Tuning an antibody against a Veillonella nucleotidyl transferase domain protein

A phenylalanine sits in a loop just ahead of a helix on our target, a polymerase nucleotidyl transferase domain-containing protein from Veillonella. An antibody Fv covers this loop and the neighboring helices and strands. All structures and binding effects here are model predictions, not experimental findings.

Target sequence: MDLLKKYKNNHIIEKLIENIFLYSRFNNVYLFGSILSNVKINISDIDMLLIYDLFTNDIVHSVDNIKAKLKDITGHEIHLTVLSISELNELRFLEKLNSKYLKIK

Starting antibody: VH: QVQLVQSGAEVKKPGASVKVSCRASGYSITLRQTSWVRQAPGQGLEWMGWISAYNGGTDYSQKLQGRVTMTTDTSTNTVYMELRTLQSDDTAVYYCARVLAGITPSIWDVGLDVWGQGTTVTVSS VL: DVVMTQSPLSLPVTLGQPASISCRSSQSLVLSSGNTYLNWFQQGPGQSPRRLIYKASNRVSGVPDRFSGSGSGTDFTLKISRVEAEDVGVYYCMQVLETPWTFGGGTKVEIK

Predicted starting complex, target first:
């Protein structure tokens, strides 16, 4: 495994994937930023993109829970970007990352 | 230049219905959900619910469930709120407001960031 | 439903003096990450509400820095450090943690 071995922080990425139940309220989840480095860089934060289709207050509780739980699990601050599917497409957020992202859900 | 413009004032009798329109400019209503909030004379604000123009999903306050219907027309970039079986205590200013849930990148914000000018609905015999 | 209670109902203030508005929720608005799900609004006479503060203490872009929010849990405060004539109106807190989203009863700020 394969897809993750190219990343310096693959052990952290594996923890994020192992906790996929935390992301159940979201259609898609992506990692981006320095967590995806293939060279030695000290990361301070983990950048994640969470995509929903309908806003409900379950989304609020899920965002909060993800941030808190993943901080405990990883020891890093979690920077969440939260968009609706419509906002993702309108802002072209993934295009602007220039393929420097990893879909984990 | 983001703006919500609502239809004009309405006077209704008890038992009638009212349908208020809310036209957005400066953004597509499919990007964000639209909420409705009302304010009775001299009173505070009451959340009524919201609708997604993306998938048609709604969430109505339990108090109004069964009497309220929200719809959208993406071709005119307009959201509608219909309140049925009007009574005198439905007299209020009705506002549409844009739901904000997240901001790119990294800022988590939840609220109502853009409001229409309000539509006065008066229910009297 | 989360009940939001504001005080005072009316707040006459001399121009240039500070104003302080309290809001209390019937349940905590803080979740486990530490985020607080409270907004503040200003509604001028005959106008729609305008959002001032999110997450209890963060100013919305374009809101003057004389406005500040504080508090956590169930007790919140909006302060205006030096009241100006344009600050007249009714101020509302609003929780965004649970539907129905609920507002405080309002505090009318007026110049005396």
């Amino acid at each position: 495994m394969d897809l993750l071995k190219k990343y310096k922080n693959n052990h952290i990425i594996e923890k994020l994937i192992e906790n996929i139940f935390l992301y159940s309220r979201f259609n898609n989840v992506y990692l981006f930023g320095s967590i995806l480095s293939n060279v030695k860089i000290n990361i301070s934060d983990i950048d994640m993109l969470l995509i929903y289709d309908l806003f409900t207050n379950d989304i609020v509780h899920s965002v909060d829970n993800i941030k808190a739980k993943l901080k405990d699990i990883t020891g890093h601050e979690i920077h969440l970007t939260v968009l609706s599917i419509s906002e993702l497409n309108e802002l072209r957020f993934l295009e602007k990352l220039n393929s420097k992202y990893l879909k984990i859900k | 230049q983001v703006q919500l413009v609502q239809s004009g004032a309405e006077v209704k009798k008890p038992g009638a219905s009212v349908k208020v329109s809310c036209r957005a400019s400066g953004y597509s209503i499919t990007l964000r959900q639209t909420s409705w909030v009302r304010q009775a004379p001299g009173q505070g604000l009451e959340w009524m619910g919201w609708i997604s123009a993306y998938n048609g999903g709604t969430d109505y306050s339990q108090k109004l469930q069964g009497r309220v219907t929200m719809t959208t027309d993406t071709s005119t970039n307009t959201v509608y709120m219909e309140l049925r079986t009007l009574q005198s205590d439905d007299t209020a200013v009705y506002y549409c407001a844009r739901v904000l849930a997240g901001i790119t990148p990294s800022i988590w914000d939840v609220g109502l960031d853009v409001w229409g000018q309000g539509t006065t609905v008066t229910v009297s015999s | 439903d989360v009940v939001m209670t504001q005080s005072p109902l009316s707040l006459p203030v001399t121009l240039g003096q500070p104003a302080s508005i309290s809001c209390r929720s019937s349940q905590s608005l803080v979740l486990s990450s530490g985020n607080t799900y409270l907004n503040w609004f200003q509604q001028g006479p005959g106008q729609s509400p305008r959002r001032l503060i999110y997450k209890a203490s963060n100013r919305v872009s374009g809101v003057p820095d004389r406005f500040s929010g504080s508090g956590s849990g169930t007790d919140f405060t909006l302060k205006i450090s030096r009241v100006e004539a344009e600050d007249v109106g009714v101020y509302y807190c609003m929780q965004v943690l649970e539907t129905p989203w609920t507002f405080g009863g309002g505090t009318k700020v007026e110049i005396k």

Numbering runs sequentially along each chain. Antibody residues are marked heavy-chain or light-chain, and all others are the target's. Each variant is built on and compared with the current lead, initially the starting antibody.

What does heavy-chain Arg32→Ile do? The arginine, in CDR-H1, forms a salt bridge with Glu87. The variant ranks about level. Isoleucine makes no steady contact and small gains and losses appear elsewhere, so the salt bridge seems dispensable. The lead stays.

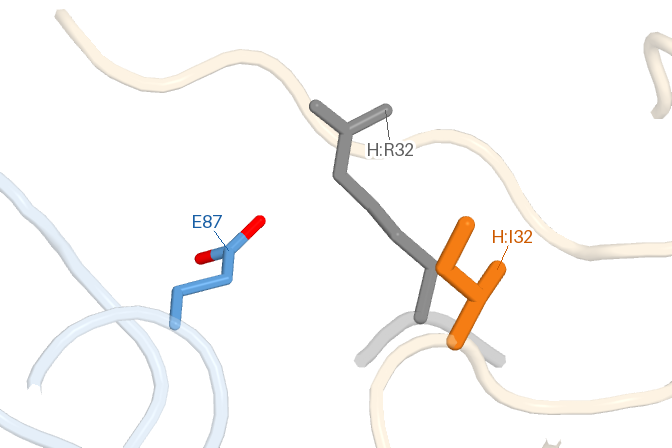
Heavy-chain Arg32→Ile near Glu87, with the old side chain gray, the new one orange and target residues blue. Dashes in these pictures mark polar contacts in a single prediction; a bond that most other predictions lack is treated as absent in the text.

What about heavy-chain Leu31→Ile with heavy-chain Ile103→Thr? The leucine lies against Ser86, Glu87 and Glu90 and hydrogen-bonds to Ser84 through its backbone, while the CDR-H3 isoleucine grazes Val82. The pair brings a large predicted gain and becomes the current lead. Heavy-chain Ile31 keeps those contacts except Ser86. Heavy-chain Thr103 rests on Thr81 and hydrogen-bonds to the Val82 backbone through both its own backbone and its side chain. Anchoring to this strand may explain the gain, though neither mutation is tested alone.

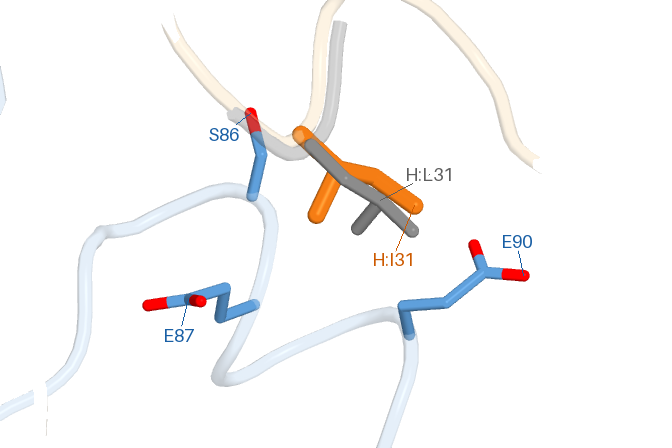
Heavy-chain Leu31→Ile with Ser86, Glu87 and Glu90.

How do light-chain Glu98→Ala and Thr99→Ser fare? In CDR-L3, the glutamate hydrogen-bonds to His61 and the threonine brushes Asn57. The score shows no real difference, and neither is kept. Both replacements only skim Asn57, suggesting that the bond to His61 contributes little.

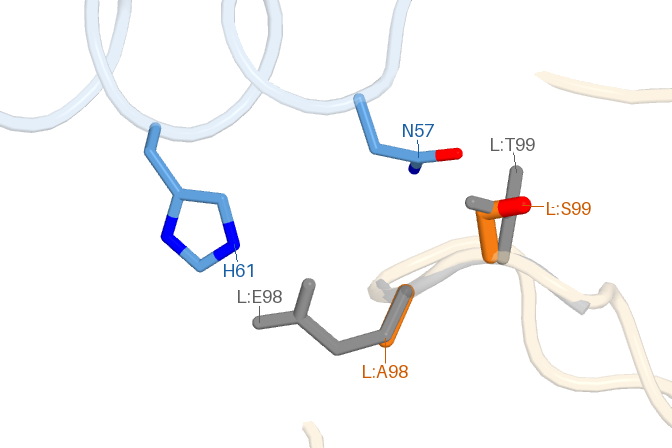
Light-chain Glu98→Ala and Thr99→Ser with Asn57 and His61.

What follows from heavy-chain Thr104→Asn? This CDR-H3 threonine only just reaches Leu83 and Leu91. The variant ties with the current lead and is set aside. Asparagine finds no lasting partner, and there was probably little to lose.

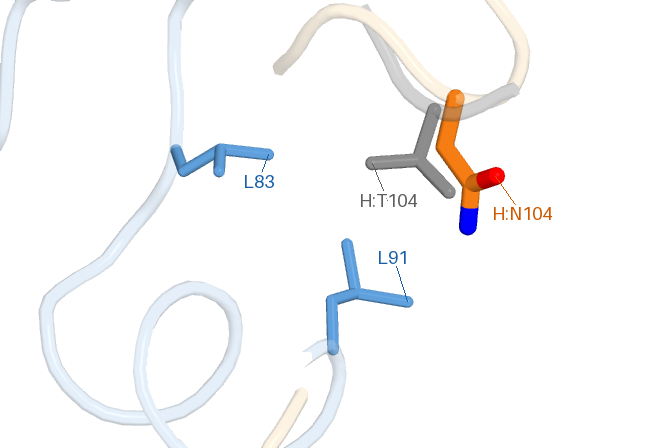
Heavy-chain Thr104→Asn near Leu83 and Leu91.

What happens with light-chain Tyr37→Phe? The CDR-L1 tyrosine rests against Val60. This variant underperforms in silico and is dropped. Phenylalanine still meets Val60, but heavy-chain contacts with Tyr52, Thr81 and Glu87 disappear. The missing hydroxyl may matter beside Asp64, although the local contacts do not explain the loss.

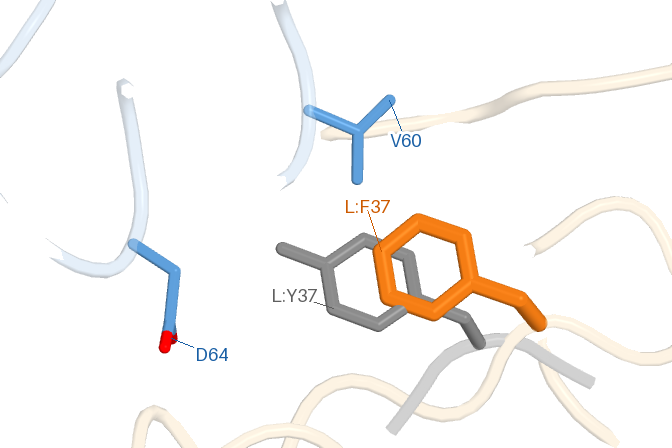
Light-chain Tyr37→Phe with Val60 and Asp64.

And heavy-chain Ala101→Ser with light-chain Asn35→Val? The alanine touches Phe55 and makes a backbone hydrogen bond to Tyr52, while the asparagine grazes Asp64. The pair ranks lower and is discarded. Serine keeps both partners and valine stays marginal, but heavy-chain Thr103 loses its hold on Thr81 and Val82. That suggests a shift in CDR-H3, which either mutation could cause.

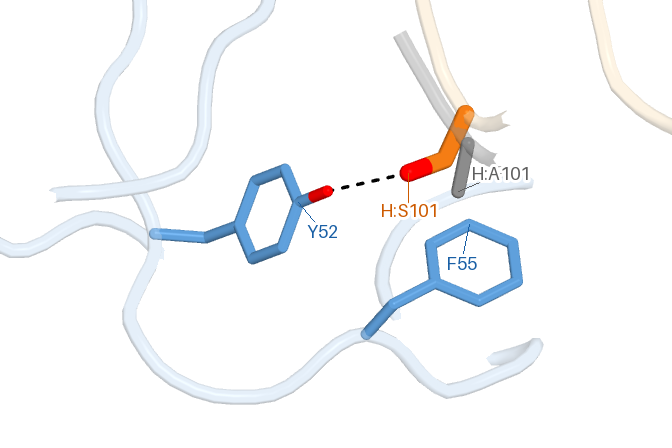
Heavy-chain Ala101→Ser with Tyr52 and Phe55.

Where does heavy-chain Gln33→Asn land? The CDR-H1 glutamine lies against Phe55 and hydrogen-bonds to its backbone. By the score the variant is superior, and it becomes the current lead. Asparagine preserves both interactions, and light-chain Tyr37 gains a hydrogen bond to Asp64. The shorter amide may let the antibody settle more snugly.

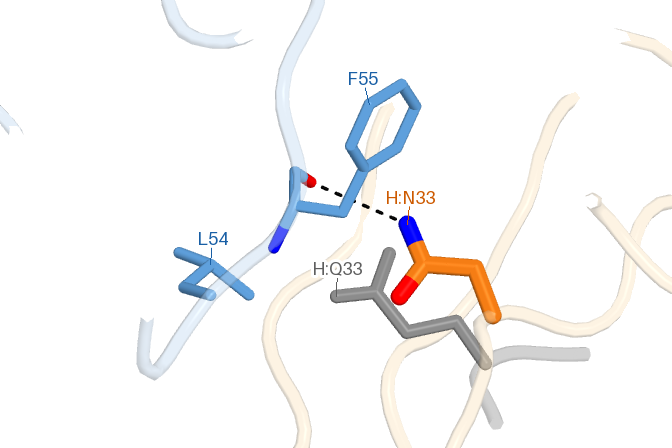
Heavy-chain Gln33→Asn with Leu54 and Phe55.

What is the effect of heavy-chain Tyr54→Phe? In the current lead, this CDR-H2 tyrosine leans on Asp53. The ranking hardly moves, so tyrosine stays. Phenylalanine makes the same contact, implying that the hydroxyl adds little here.

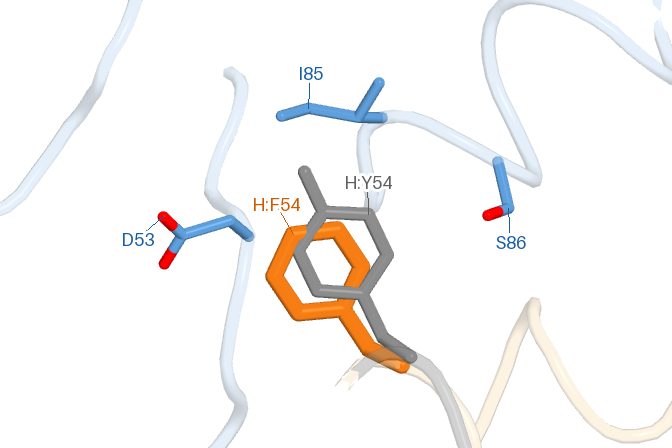
Heavy-chain Tyr54→Phe with Asp53, Ile85 and Ser86.

How does heavy-chain Asn33→Lys compare? The asparagine touches Phe55 and bonds to its backbone. The result is a large predicted loss, and asparagine is retained. Lysine makes both contacts too, but heavy-chain Val99 leaves Phe55 and light-chain Leu97 loses its backbone bond to His61. A long, charged side chain is probably hard to accommodate beside this hydrophobic ring.

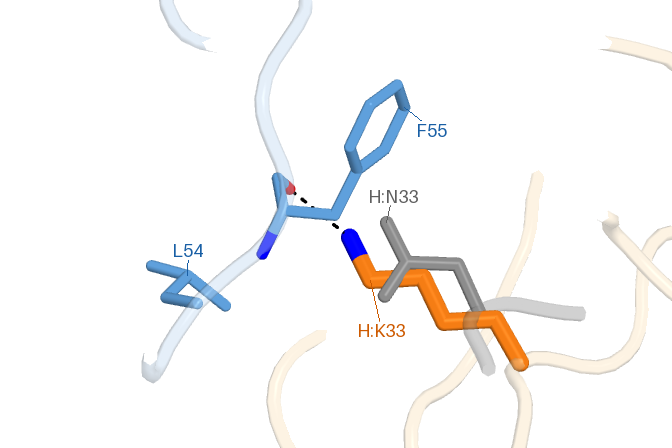
Heavy-chain Asn33→Lys with Leu54 and Phe55.

What comes of light-chain Leu31→Phe and Glu98→Phe? The leucine covers His61 and Asp64, and the glutamate now only brushes Asn57. The variant is on a par with the current lead and is not adopted. Both rings reach His61, the first also meets Asp64, and light-chain Ser32 picks up Asn65. Other light-chain contacts with Phe55, Asn57 and His61 are lost, perhaps cancelling the additions.

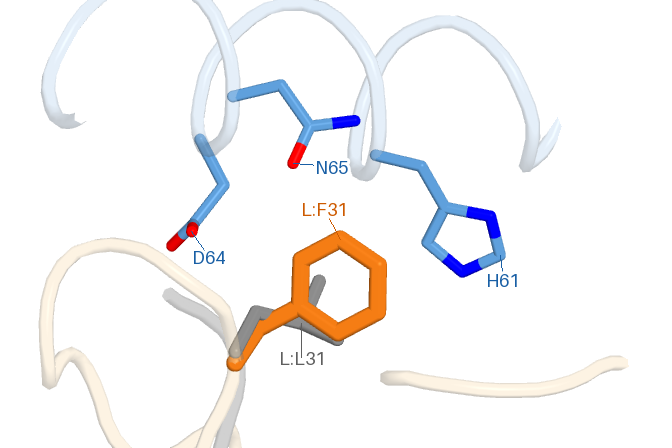
Light-chain Leu31→Phe with His61, Asp64 and Asn65.

How about heavy-chain Gly102→Ala with Thr103→Phe? In the current lead, both only skim Val82, and the threonine also grazes Thr81. The pair outperforms in silico and takes over as the current lead. Alanine has no steady contact, but phenylalanine nestles against Val60, Val63 and Val82, with a backbone-to-backbone bond to Val82. Heavy-chain Trp108 trades Val60 and Val82 for Lys67 and Leu80, heavy-chain Pro105 reaches His79, and heavy-chain Ile31 loses its bond to Ser84. Covering the valines with a ring plausibly helps, though alanine may also steady the loop.

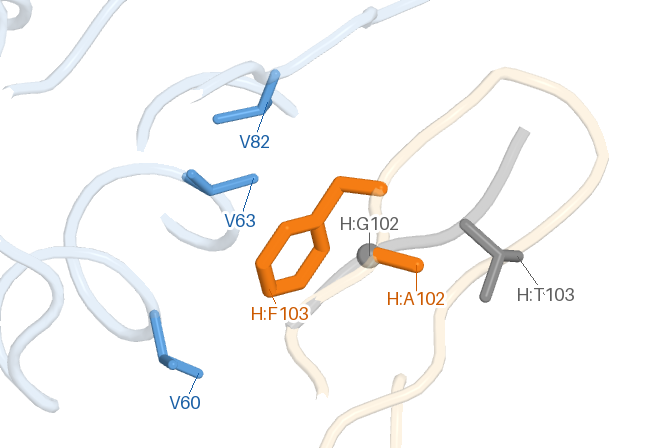
Heavy-chain Thr103→Phe and Gly102→Ala with Val60, Val63 and Val82, the old binder laid onto the new pose.

What do heavy-chain Phe103→Thr and light-chain Tyr37→Leu do together? The phenylalanine spans the valine patch, while the tyrosine touches Val60 and bonds to Asp64. The variant is far inferior by the score and is dropped. Threonine holds only Val82, and leucine hardly reaches Val60 and cannot bond to Asp64. Threonine served in earlier leads, so the leucine may bear much of the cost, but the two are not separated.

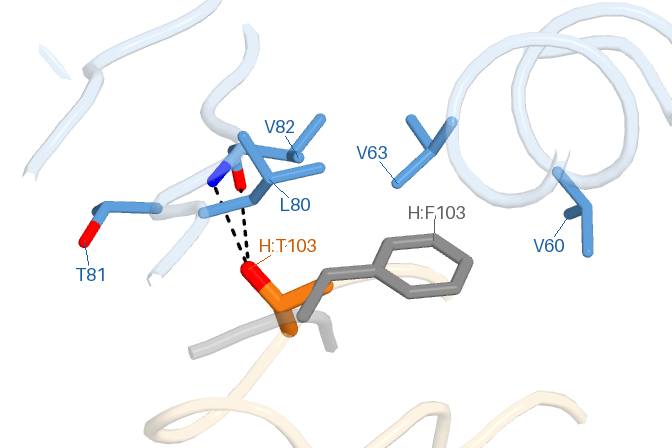
Heavy-chain Phe103→Thr with Val60, Val63, Leu80, Thr81 and Val82.

What if heavy-chain Phe103→Lys is paired with light-chain Thr99→Glu? The ring sits on the valines, and the threonine lightly touches Asn57. This pair ranks far lower, leaving the lead in place. Glutamate lies against Asn57 and bonds to its backbone, but lysine only grazes Thr81 and Val82, and the backbone bond to Val82 is gone. Putting a charge by a greasy patch is the likelier problem, though the glutamate may contribute.

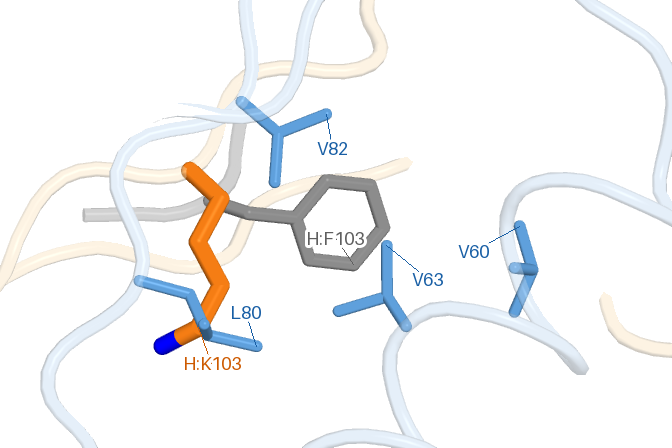
Heavy-chain Phe103→Lys with Val60, Val63, Leu80 and Val82.

How do light-chain Leu31→Val and Tyr37→His perform? The leucine contacts His61 and Asp64, and the tyrosine contacts Val60 and bonds to Asp64. The prediction is essentially unchanged, and neither is carried forward. Valine keeps only Asp64, histidine preserves the hydrogen bond, and heavy-chain Trp108 shifts toward Val60 and Asp64. Set beside the phenylalanine and leucine variants, this suggests that light-chain position 37 benefits from a hydrogen-bonding group.

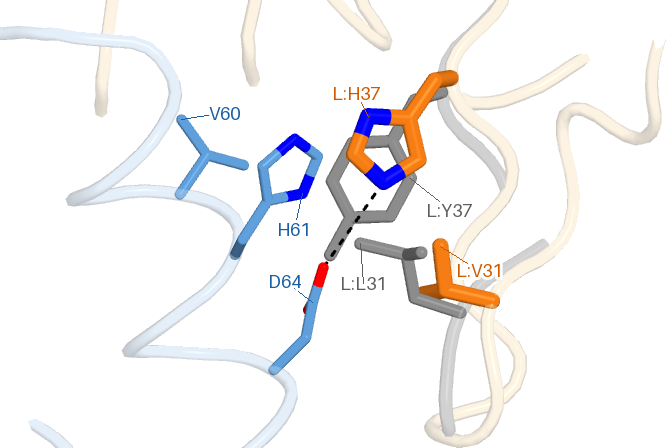
Light-chain Tyr37→His and Leu31→Val with Val60, His61 and Asp64.

What does heavy-chain Thr30→Glu bring? This CDR-H1 threonine bonds to Ser86 through its backbone. The two designs rank about equally, so threonine remains. Glutamate keeps the bond, which presumably depends little on the side chain.

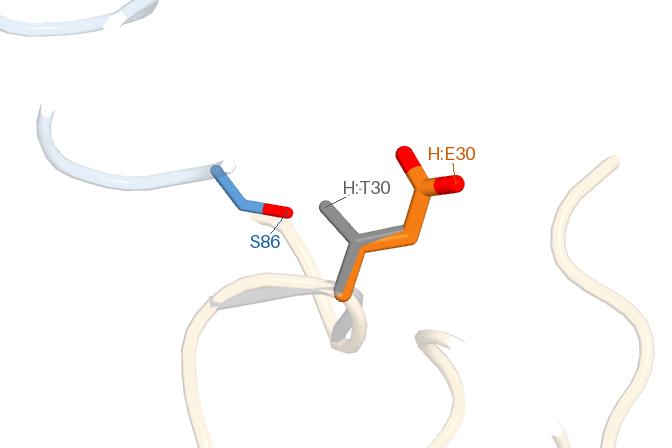
Heavy-chain Thr30→Glu with Ser86.

And heavy-chain Ser28→Arg with light-chain Leu97→Ser? The serine has no steady partner, while the leucine rests on His61 and makes backbone bonds to Asn57 and His61. There is no clear predicted gain or loss, and the lead stands. Arginine forms a salt bridge with Glu90, and the new serine keeps the backbone bonds but gives up the packing. These effects may offset each other, or both may be small.

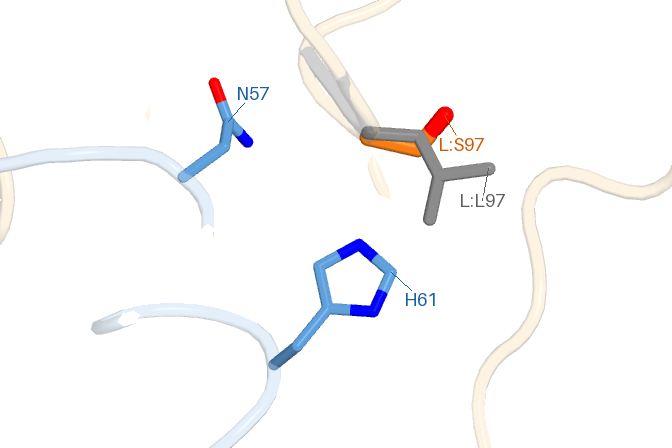
Light-chain Leu97→Ser with Asn57 and His61.

The best design overall carries heavy-chain Leu31→Ile, Gln33→Asn, Gly102→Ala and Ile103→Phe (by way of threonine), with the light chain unchanged. It ranks far higher than the start, and its predicted interface is confident.

Final antibody: VH: QVQLVQSGAEVKKPGASVKVSCRASGYSITIRNTSWVRQAPGQGLEWMGWISAYNGGTDYSQKLQGRVTMTTDTSTNTVYMELRTLQSDDTAVYYCARVLAAFTPSIWDVGLDVWGQGTTVTVSS VL: DVVMTQSPLSLPVTLGQPASISCRSSQSLVLSSGNTYLNWFQQGPGQSPRRLIYKASNRVSGVPDRFSGSGSGTDFTLKISRVEAEDVGVYYCMQVLETPWTFGGGTKVEIK

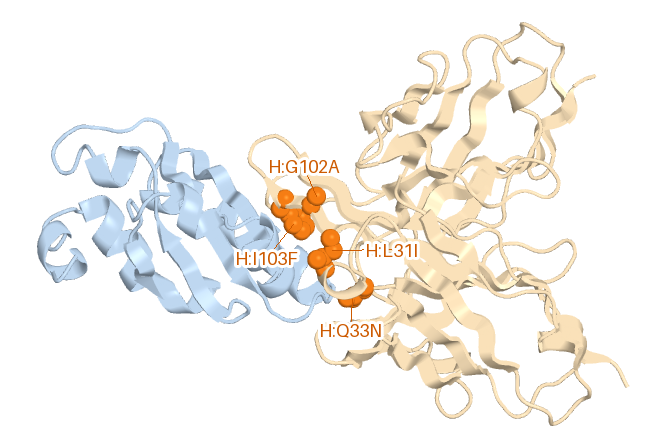
The whole final complex, with the target pale blue, the binder pale orange and side chains that differ from the start as orange spheres.

So what does this target want? Around Phe55, the predictions favor hydrophobic neighbors such as heavy-chain Trp50, Val99 and Ala101, plus a short neutral amide at heavy-chain position 33. Over Val60, Val63 and Val82, they favor a ring at heavy-chain position 103 that also pairs backbones with Val82, flanked by heavy-chain Trp108, although that ring was only introduced alongside heavy-chain Ala102. By Asp64, they favor a hydrogen-bonding ring, tyrosine or perhaps histidine, at light-chain position 37. Backbone bonds from CDR-L3 to Asn57 and His61 complete the modelled grip.

The predictions argue against lysine at heavy-chain position 33 and probably 103, and against purely nonpolar side chains at light-chain position 37. Salt bridges to Glu87 and Glu90 show no clear predicted benefit, and heavy-chain positions 30 and 104 and light-chain position 98 appear tolerant of change.